# A nanobody against an Acidobacteriota antitoxin domain

A glutamate stands at the edge of an otherwise largely hydrophobic, helical site on the target, an Acidobacteriota protein containing an antitoxin Xre/MbcA/ParS-like toxin-binding domain. The binder is a nanobody (VHH), numbered sequentially along its chain. All structures and binding effects here are computed, not measured.

Target: MTSPAAVARLVPVIAHAVAVFGDEQKATHWLSTPLPLLDNRAPAELLVTDDGIELVERTLTRIEHNIPS

Starting binder: QVQLVESGGGLVQAGGSLRLSCAASGRTSITVATGWFRQAPGKEREFVAVVLSVLGITDYAHSVKGRFTISRDNAKNTVYLQMNSLKPEDTAVYYCAVITANARPGEYDYWGQGTQVTVSS

Co-folded model of the target and the binder:
Amino acid sequence: MTSPAAVARLVPVIAHAVAVFGDEQKATHWLSTPLPLLDNRAPAELLVTDDGIELVERTLTRIEHNIPS
Amino acid sequence: QVQLVESGGGLVQAGGSLRLSCAASGRTSITVATGWFRQAPGKEREFVAVVLSVLGITDYAHSVKGRFTISRDNAKNTVYLQMNSLKPEDTAVYYCAVITANARPGEYDYWGQGTQVTVSS
Repeated sequence: MTSPAAVARLVPVIAHAVAVFGDEQKATHWLSTPLPLLDNRAPAELLVTDDGIELVERTLTRIEHNIPS
Repeated sequence: QVQLVESGGGLVQAGGSLRLSCAASGRTSITVATGWFRQAPGKEREFVAVVLSVLGITDYAHSVKGRFTISRDNAKNTVYLQMNSLKPEDTAVYYCAVITANARPGEYDYWGQGTQVTVSS
């Protein structure tokens, strides 16, 4: 499981996911769903490292702003 | 707005157990985290435990790790604190608090009124 420091860092990314998807169930679903752009990993799997947290945040920002690359 | 009501406090002998409940009510709000805090007489309020509403990740103060367990029942919108192996040093008023999606970063934006836990030797 995550370390105590990582739990504190997770609050902002969880809040961001809930804000993007509008409810806890949709945010949970997205975080638990493997995504091709993450090499078929679910975003929740990435939340164990600082780099993974940052990647999930960038992915949420992309979704929020509807920005194709 | 969110209203938080703690229950389950009381008097217990050292080595005993109690289970605190934090029930949230009011208008539907998106909760990010629920925490337990405590304040003993003459001391500052201190963190005890936290659980995230998504993924269920938890964290604990060092002084309670291994003895206390926080859990969340999403169906009842209730968070529990199971307190085992209680010590006189655990005597305090216990507060639950939440961080909602609208909170400032790192701030608990709603707090309960507290429930007294007294552990006798």

Mutations are always in the binder. Each variant is built on and compared with the template, the best design so far.

## CDR2 and the target's helices

Does L55G make the nanobody bind better or worse? L55, in CDR2, rests against target L31 and A44.

Result: Worse; predicted binding drops. No reliable pose emerges. Glycine removes a hydrophobic side chain and frees the backbone, either of which could unsettle the loop.

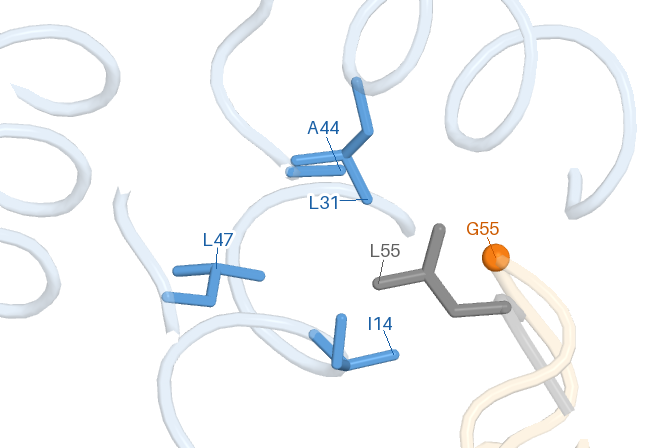
L55G near target I14, L31, A44 and L47, with the old side chain gray, the new one orange and target residues blue. The close-ups each come from a single predicted structure, whose polar contacts are dashed; the discussion ignores those that don't recur across predictions.

Is binding lost with T31Y/D59F? T31, in CDR1, only grazes target E24, while D59, in CDR2, lies against target V7.

Result: No, predicted binding is preserved. Y31 brushes target V18 and E24, and F59 covers target P4, A6 and V7, but binder I57 leaves target L10. The extra aromatic surface brings no net benefit, so the starting design remains the template.

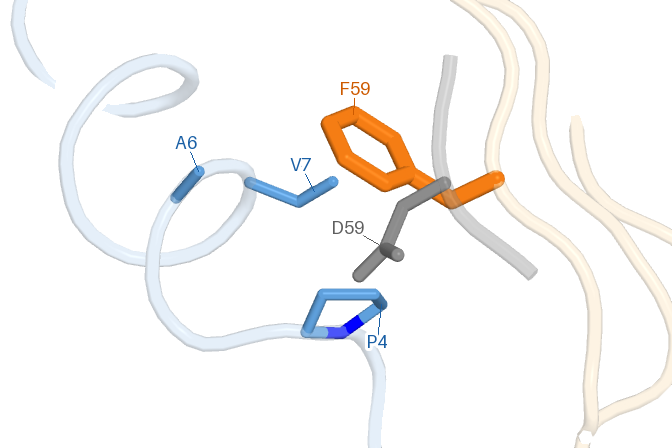
D59F beside target P4, A6 and V7.

What does V54I/D59F do to affinity? V54, in CDR2, sits against target I14 and T28, and D59 against target V7.

Result: It reduces predicted affinity, and the complex cannot be modelled with confidence. Since D59F is tolerated alongside T31Y, suspicion falls on the larger side chain at 54, though it is not tested alone.

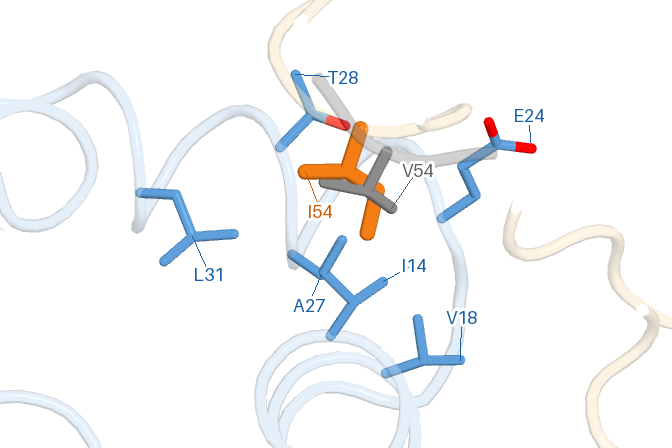
V54I among target I14, E24, T28 and L31.

## CDR1 and the rim around target E24

Is the binder improved by I30V? I30, in CDR1, leans on target V18.

Result: It appears not; predicted binding is about the same. V30 still reaches target V18, although binder I57 slips off target L10. Isoleucine's extra carbon seems dispensable.

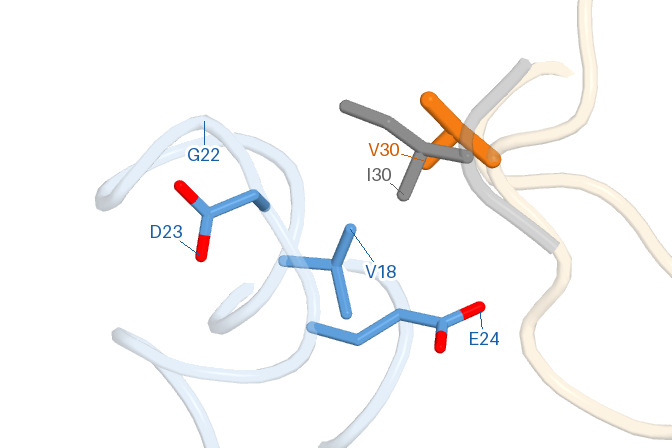
I30V near target V18, G22, D23 and E24.

Would T31I/S53V be a gain or a loss? T31 skims target E24, and S53, in CDR2, rests against the same glutamate.

Result: Neither, by prediction. I31 finds no lasting partner, and V53 takes over the contact with target E24. Added hydrophobicity probably has little to offer beside this charged residue.

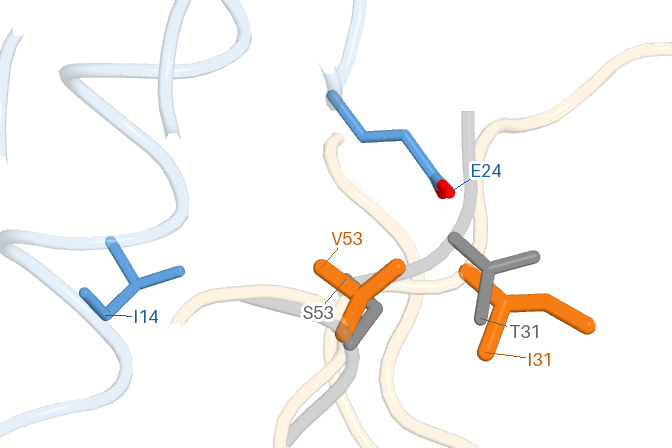
S53V and T31I with target I14 and E24.

Does I30L/S53H bind better or worse than the template? I30 contacts target V18, and S53 contacts target E24.

Result: Far better; predicted binding improves greatly, and this variant becomes the template. Yet L30 only brushes target V18 and G22, and H53 only grazes target E24.

Elsewhere, binder S29 forms a backbone-to-backbone hydrogen bond with target E24, and binder V32 and A101 settle onto target V18. Binder L55 leaves target L31 and A44, and binder I57 leaves target L10. The pair may let the loops seat differently, but neither mutation can be credited alone.

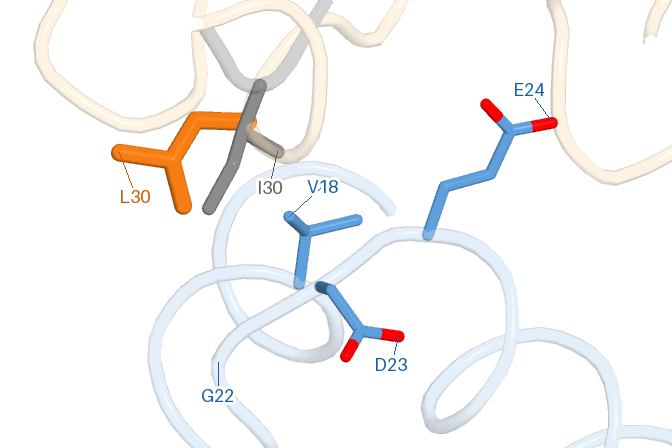
I30L beside target V18, G22, D23 and E24.

## Along the CDR2 loop

Is binding lost with T31S/V54L? T31 has a faint contact with target E24, and V54 fits against target I14 and T28.

Result: Yes, predicted binding declines sharply. S31 behaves much like threonine, while L54 presses on target I14, E24, T28 and L31. Wider contact need not mean a better fit, and leucine may be crowding this spot.

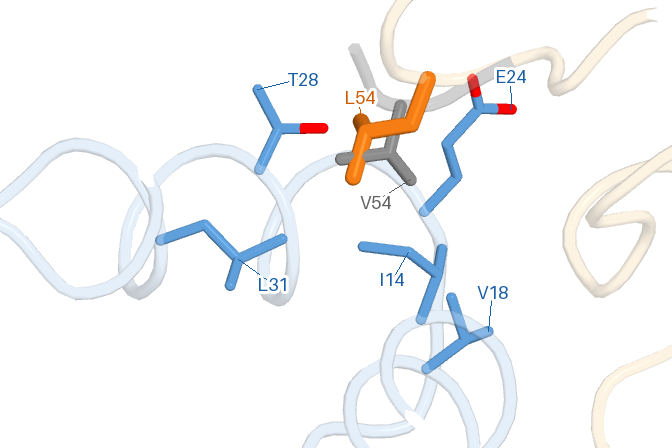
V54L among target I14, V18, E24, T28 and L31.

What does L52V/V54I do to affinity? L52, in CDR2, covers target L10, V11 and I14, and V54 meets target I14 and T28.

Result: It lowers predicted affinity. V52 only skims target V7, V11 and I14, while I54 meets target I14, E24 and L31 but loses T28. Too little reach at 52, too much bulk at 54, or both could be responsible.

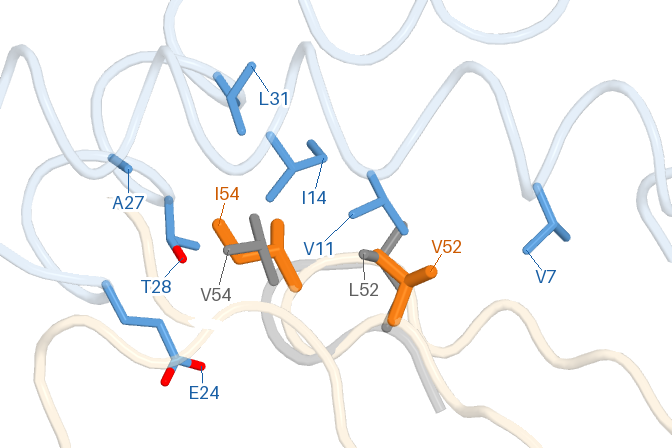
V54I and L52V near target V7, V11, I14, T28 and L31.

Is the binder improved by S29H/T58M/D59E? S29, in CDR1, rests on target D23 and hydrogen-bonds through its backbone to target E24. In CDR2, T58 grazes target V7, and D59 now lies against target P4.

Result: It appears not; the prediction hardly moves. H29 keeps both interactions, and M58 has no stable contact. E59 lies against target P4, A6 and V7 and hydrogen-bonds to the backbone of the latter two. Such exposed bonds may do little more than replace bonds to water.

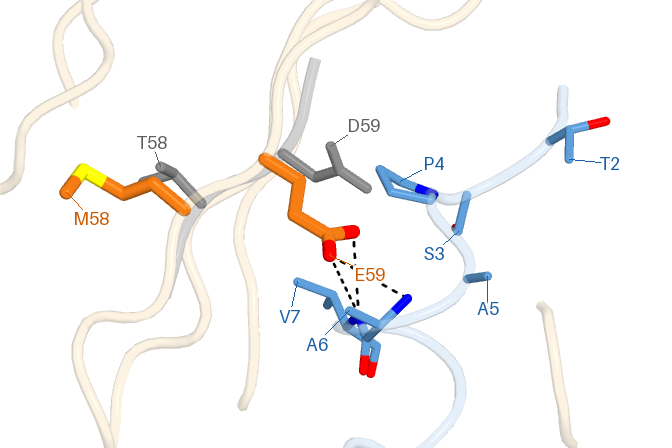
D59E and T58M near target residues T2 through V7.

Would T58Y be a gain or a loss? T58 makes only glancing contact with target V7.

Result: Neither one is predicted. Y58 likewise just brushes target V7, suggesting that this position is too peripheral for a ring to help.

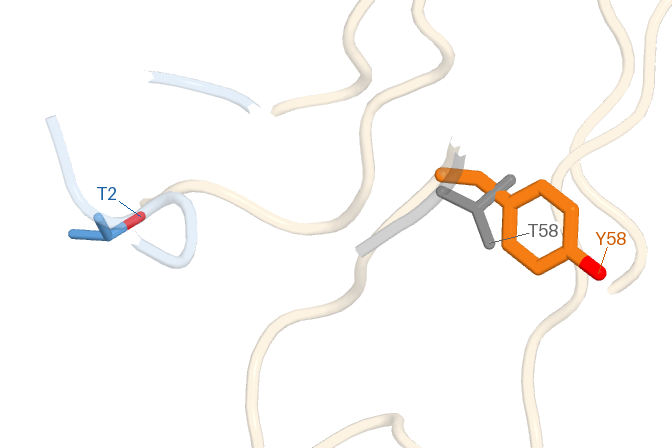
T58Y with target T2.

## The hydrophobic face from target V7 to A19

Does L30I/T31R/A101I bind better or worse? L30 lightly touches target V18 and G22, T31 skims target E24, and A101, in CDR3, sits on target V18 and A19.

Result: Worse; predicted binding falls. I30 rests on target V18, R31 finds no steady partner, and I101 keeps alanine's contacts. Binder L52 trades target I14 for V7, and binder L55 regains target L31 and A44. Binder V32 leaves target V18, and the S29 backbone bond disappears. This partly resembles the starting arrangement, so restoring isoleucine at 30 is a plausible but unproven cause.

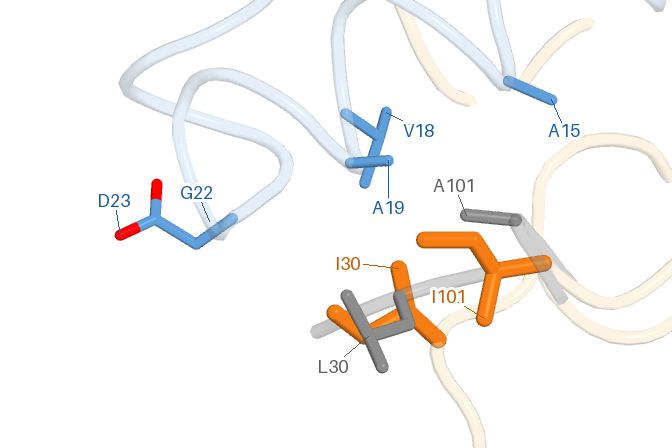
A101I and L30I near target A15, V18, A19, G22 and D23.

Is binding lost with S29H/A101Y? S29 contacts target D23 and bonds to the backbone of target E24, while A101 contacts target V18 and A19.

Result: Yes, modelled binding weakens. H29 loses both interactions and merely grazes target V18, and Y101 lies on target A15 and A19. Binder V32 and L52 both leave target I14, despite new CDR2 contacts with target V7, E24 and L31. Because H29 keeps its bond in the earlier triple variant, the bulky tyrosine may be displacing the loops.

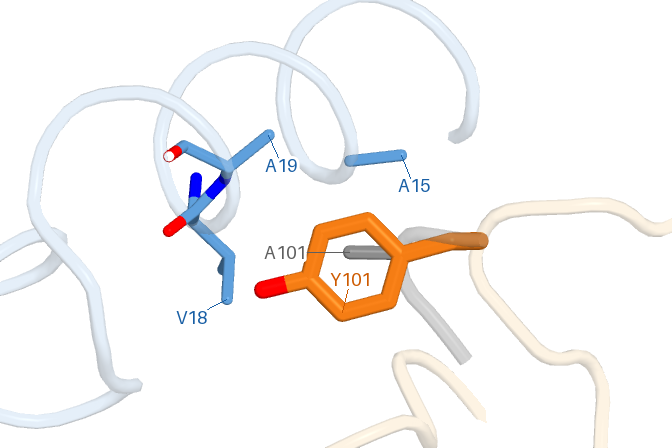
A101Y beside target A15, V18 and A19.

What does L30F/L52Q do to affinity? L30 brushes target V18 and G22, and L52 spans target L10, V11 and I14.

Result: It greatly reduces predicted affinity. F30 sits more firmly on target V18 and G22, but Q52 retains only target I14. A polar amide is likely a poor match for this hydrophobic patch, although phenylalanine may share the blame.

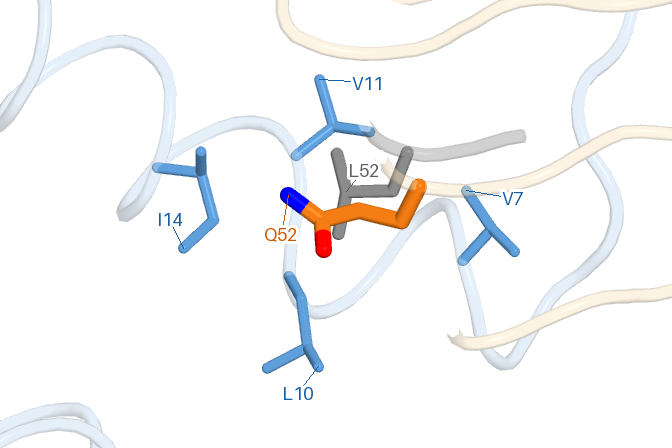
L52Q facing target V7, L10, V11 and I14.

Is the binder improved by L52I/V54A/I57S? Within CDR2, L52 contacts target L10, V11 and I14, V54 contacts target I14 and T28, and I57 contacts target V7.

Result: It appears so; predicted binding strengthens, and this variant becomes the template. I52 adds target V7 to leucine's contacts, A54 keeps target T28, and S57 just grazes target L10. Binder L30, H53 and L55 also settle against target V18, E24 and L47, respectively. Smaller neighbors may let the loop nestle closer around a hydrophobic residue at 52, though the individual contributions are unresolved.

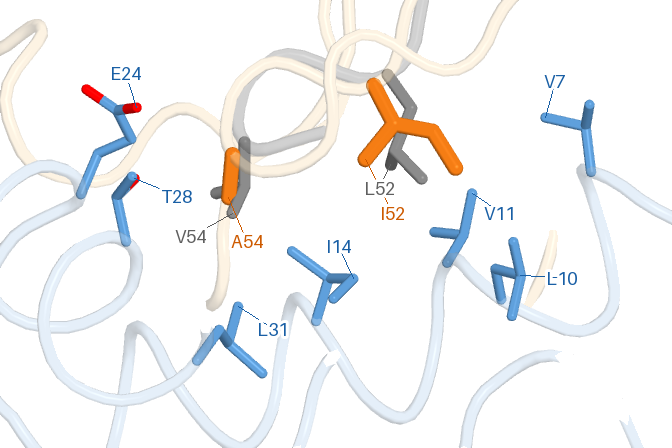
L52I and V54A near target V7, L10, V11, I14 and T28.

Would A101I alone be a gain or a loss? A101 rests on target V18 and A19.

Result: A predicted gain, and it is carried forward in the template. I101 covers target A15 as well as V18 and A19, although binder L30 and V32 ease off target V18 and binder I52 leaves target L10. A branched aliphatic side chain probably fills the space over the two small alanines. The earlier loss with L30I/T31R/A101I therefore likely reflects the companion mutations or the different template.

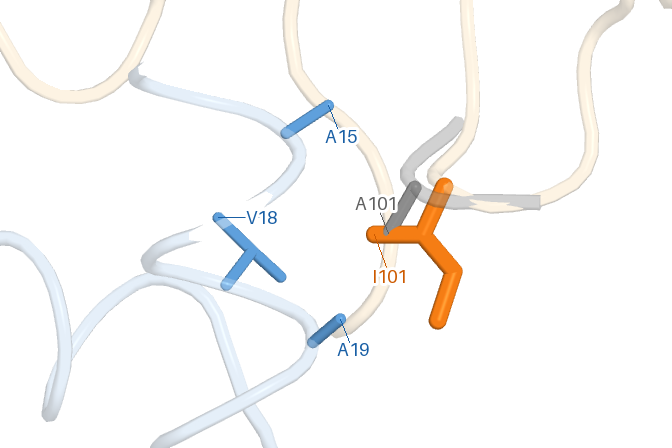
A101I against target A15, V18 and A19.

Does S29M/H53L/I99V bind better or worse? S29 makes the backbone bond to target E24, H53 lies against that glutamate, and I99, in CDR3, contacts target V11.

Result: Far worse; predicted binding drops steeply. M29 keeps the bond and adds target D23, L53 still meets target E24, and binder I52 regains target L10. V99, however, scarcely reaches target V11. That looser fit and the loss of a polar partner for the glutamate may both matter, but the contacts do not explain so large a drop.

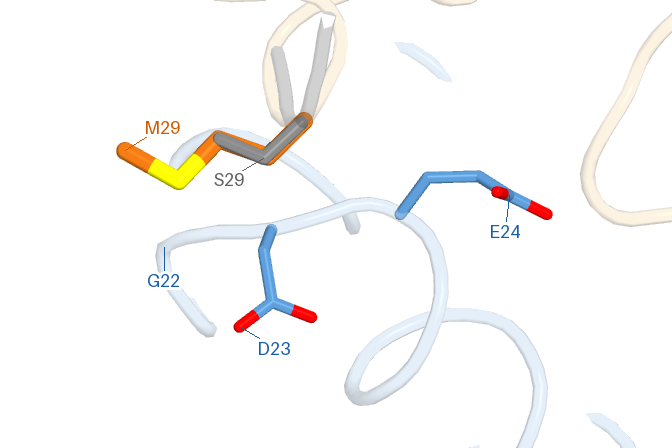
S29M beside target G22, D23 and E24.

Is binding lost with L30G/I52L? L30 lightly touches target V18, G22 and D23, and I52 lies against target V7 and I14.

Result: Yes, predicted binding declines. G30 only grazes target V18, and L52 returns to target L10, V11 and I14. The backbone of binder A54 hydrogen-bonds to target T28 in place of their packing contact. Binder L55 leaves target L47, and the S29 backbone bond vanishes. Glycine may loosen CDR1, though the reversal at 52 could also contribute.

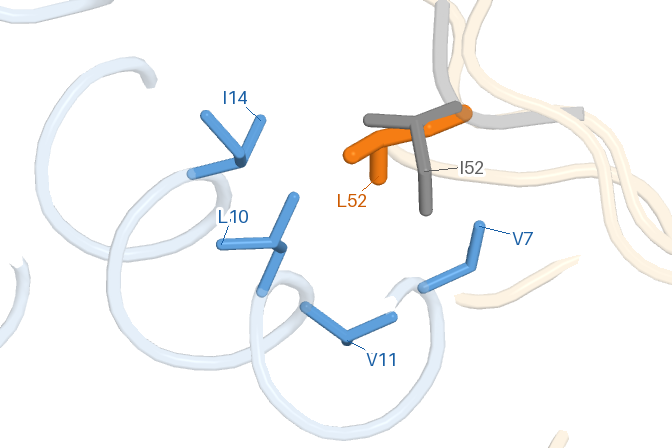
I52L facing target V7, L10, V11 and I14.

## The whole interface

The best design carries I30L/L52I/S53H/V54A/I57S/A101I. It is predicted to bind far better than the starting nanobody, with a confidently modelled interface.

Final binder: QVQLVESGGGLVQAGGSLRLSCAASGRTSLTVATGWFRQAPGKEREFVAVVIHALGSTDYAHSVKGRFTISRDNAKNTVYLQMNSLKPEDTAVYYCAVITINARPGEYDYWGQGTQVTVSS

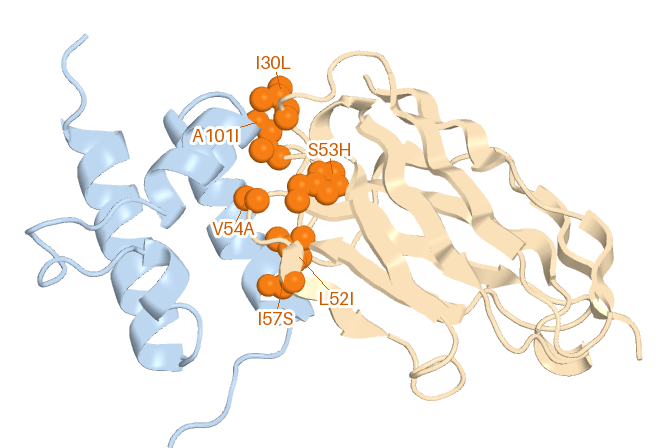
The final complex, with the target pale blue, the binder pale orange and side chains that differ from the start as orange spheres.

The predictions favor aliphatic side chains along the target's hydrophobic face. Binder I52 covers target V7 and I14, binder L55 covers target L10, I14 and L47, and binder V32 covers target I14 and A15. From CDR3, I99 meets target V11, and I101 spans target A15, V18 and A19. Position 54, facing target T28, appears best kept small.

Around target E24, the favored arrangement is polar: histidine at binder position 53, a salt bridge from framework R72, and a backbone hydrogen bond from S29. That bond is seen only in designs with leucine at 30, which may shape the loop despite touching the target so lightly. Binder positions 31, 58 and 59 show no clear benefit from larger side chains.

The predictions argue against glycine at 55. Less directly, since these mutations come in combinations, they also disfavor isoleucine or leucine at 54, valine or glutamine at 52, glycine at 30 and tyrosine at 101.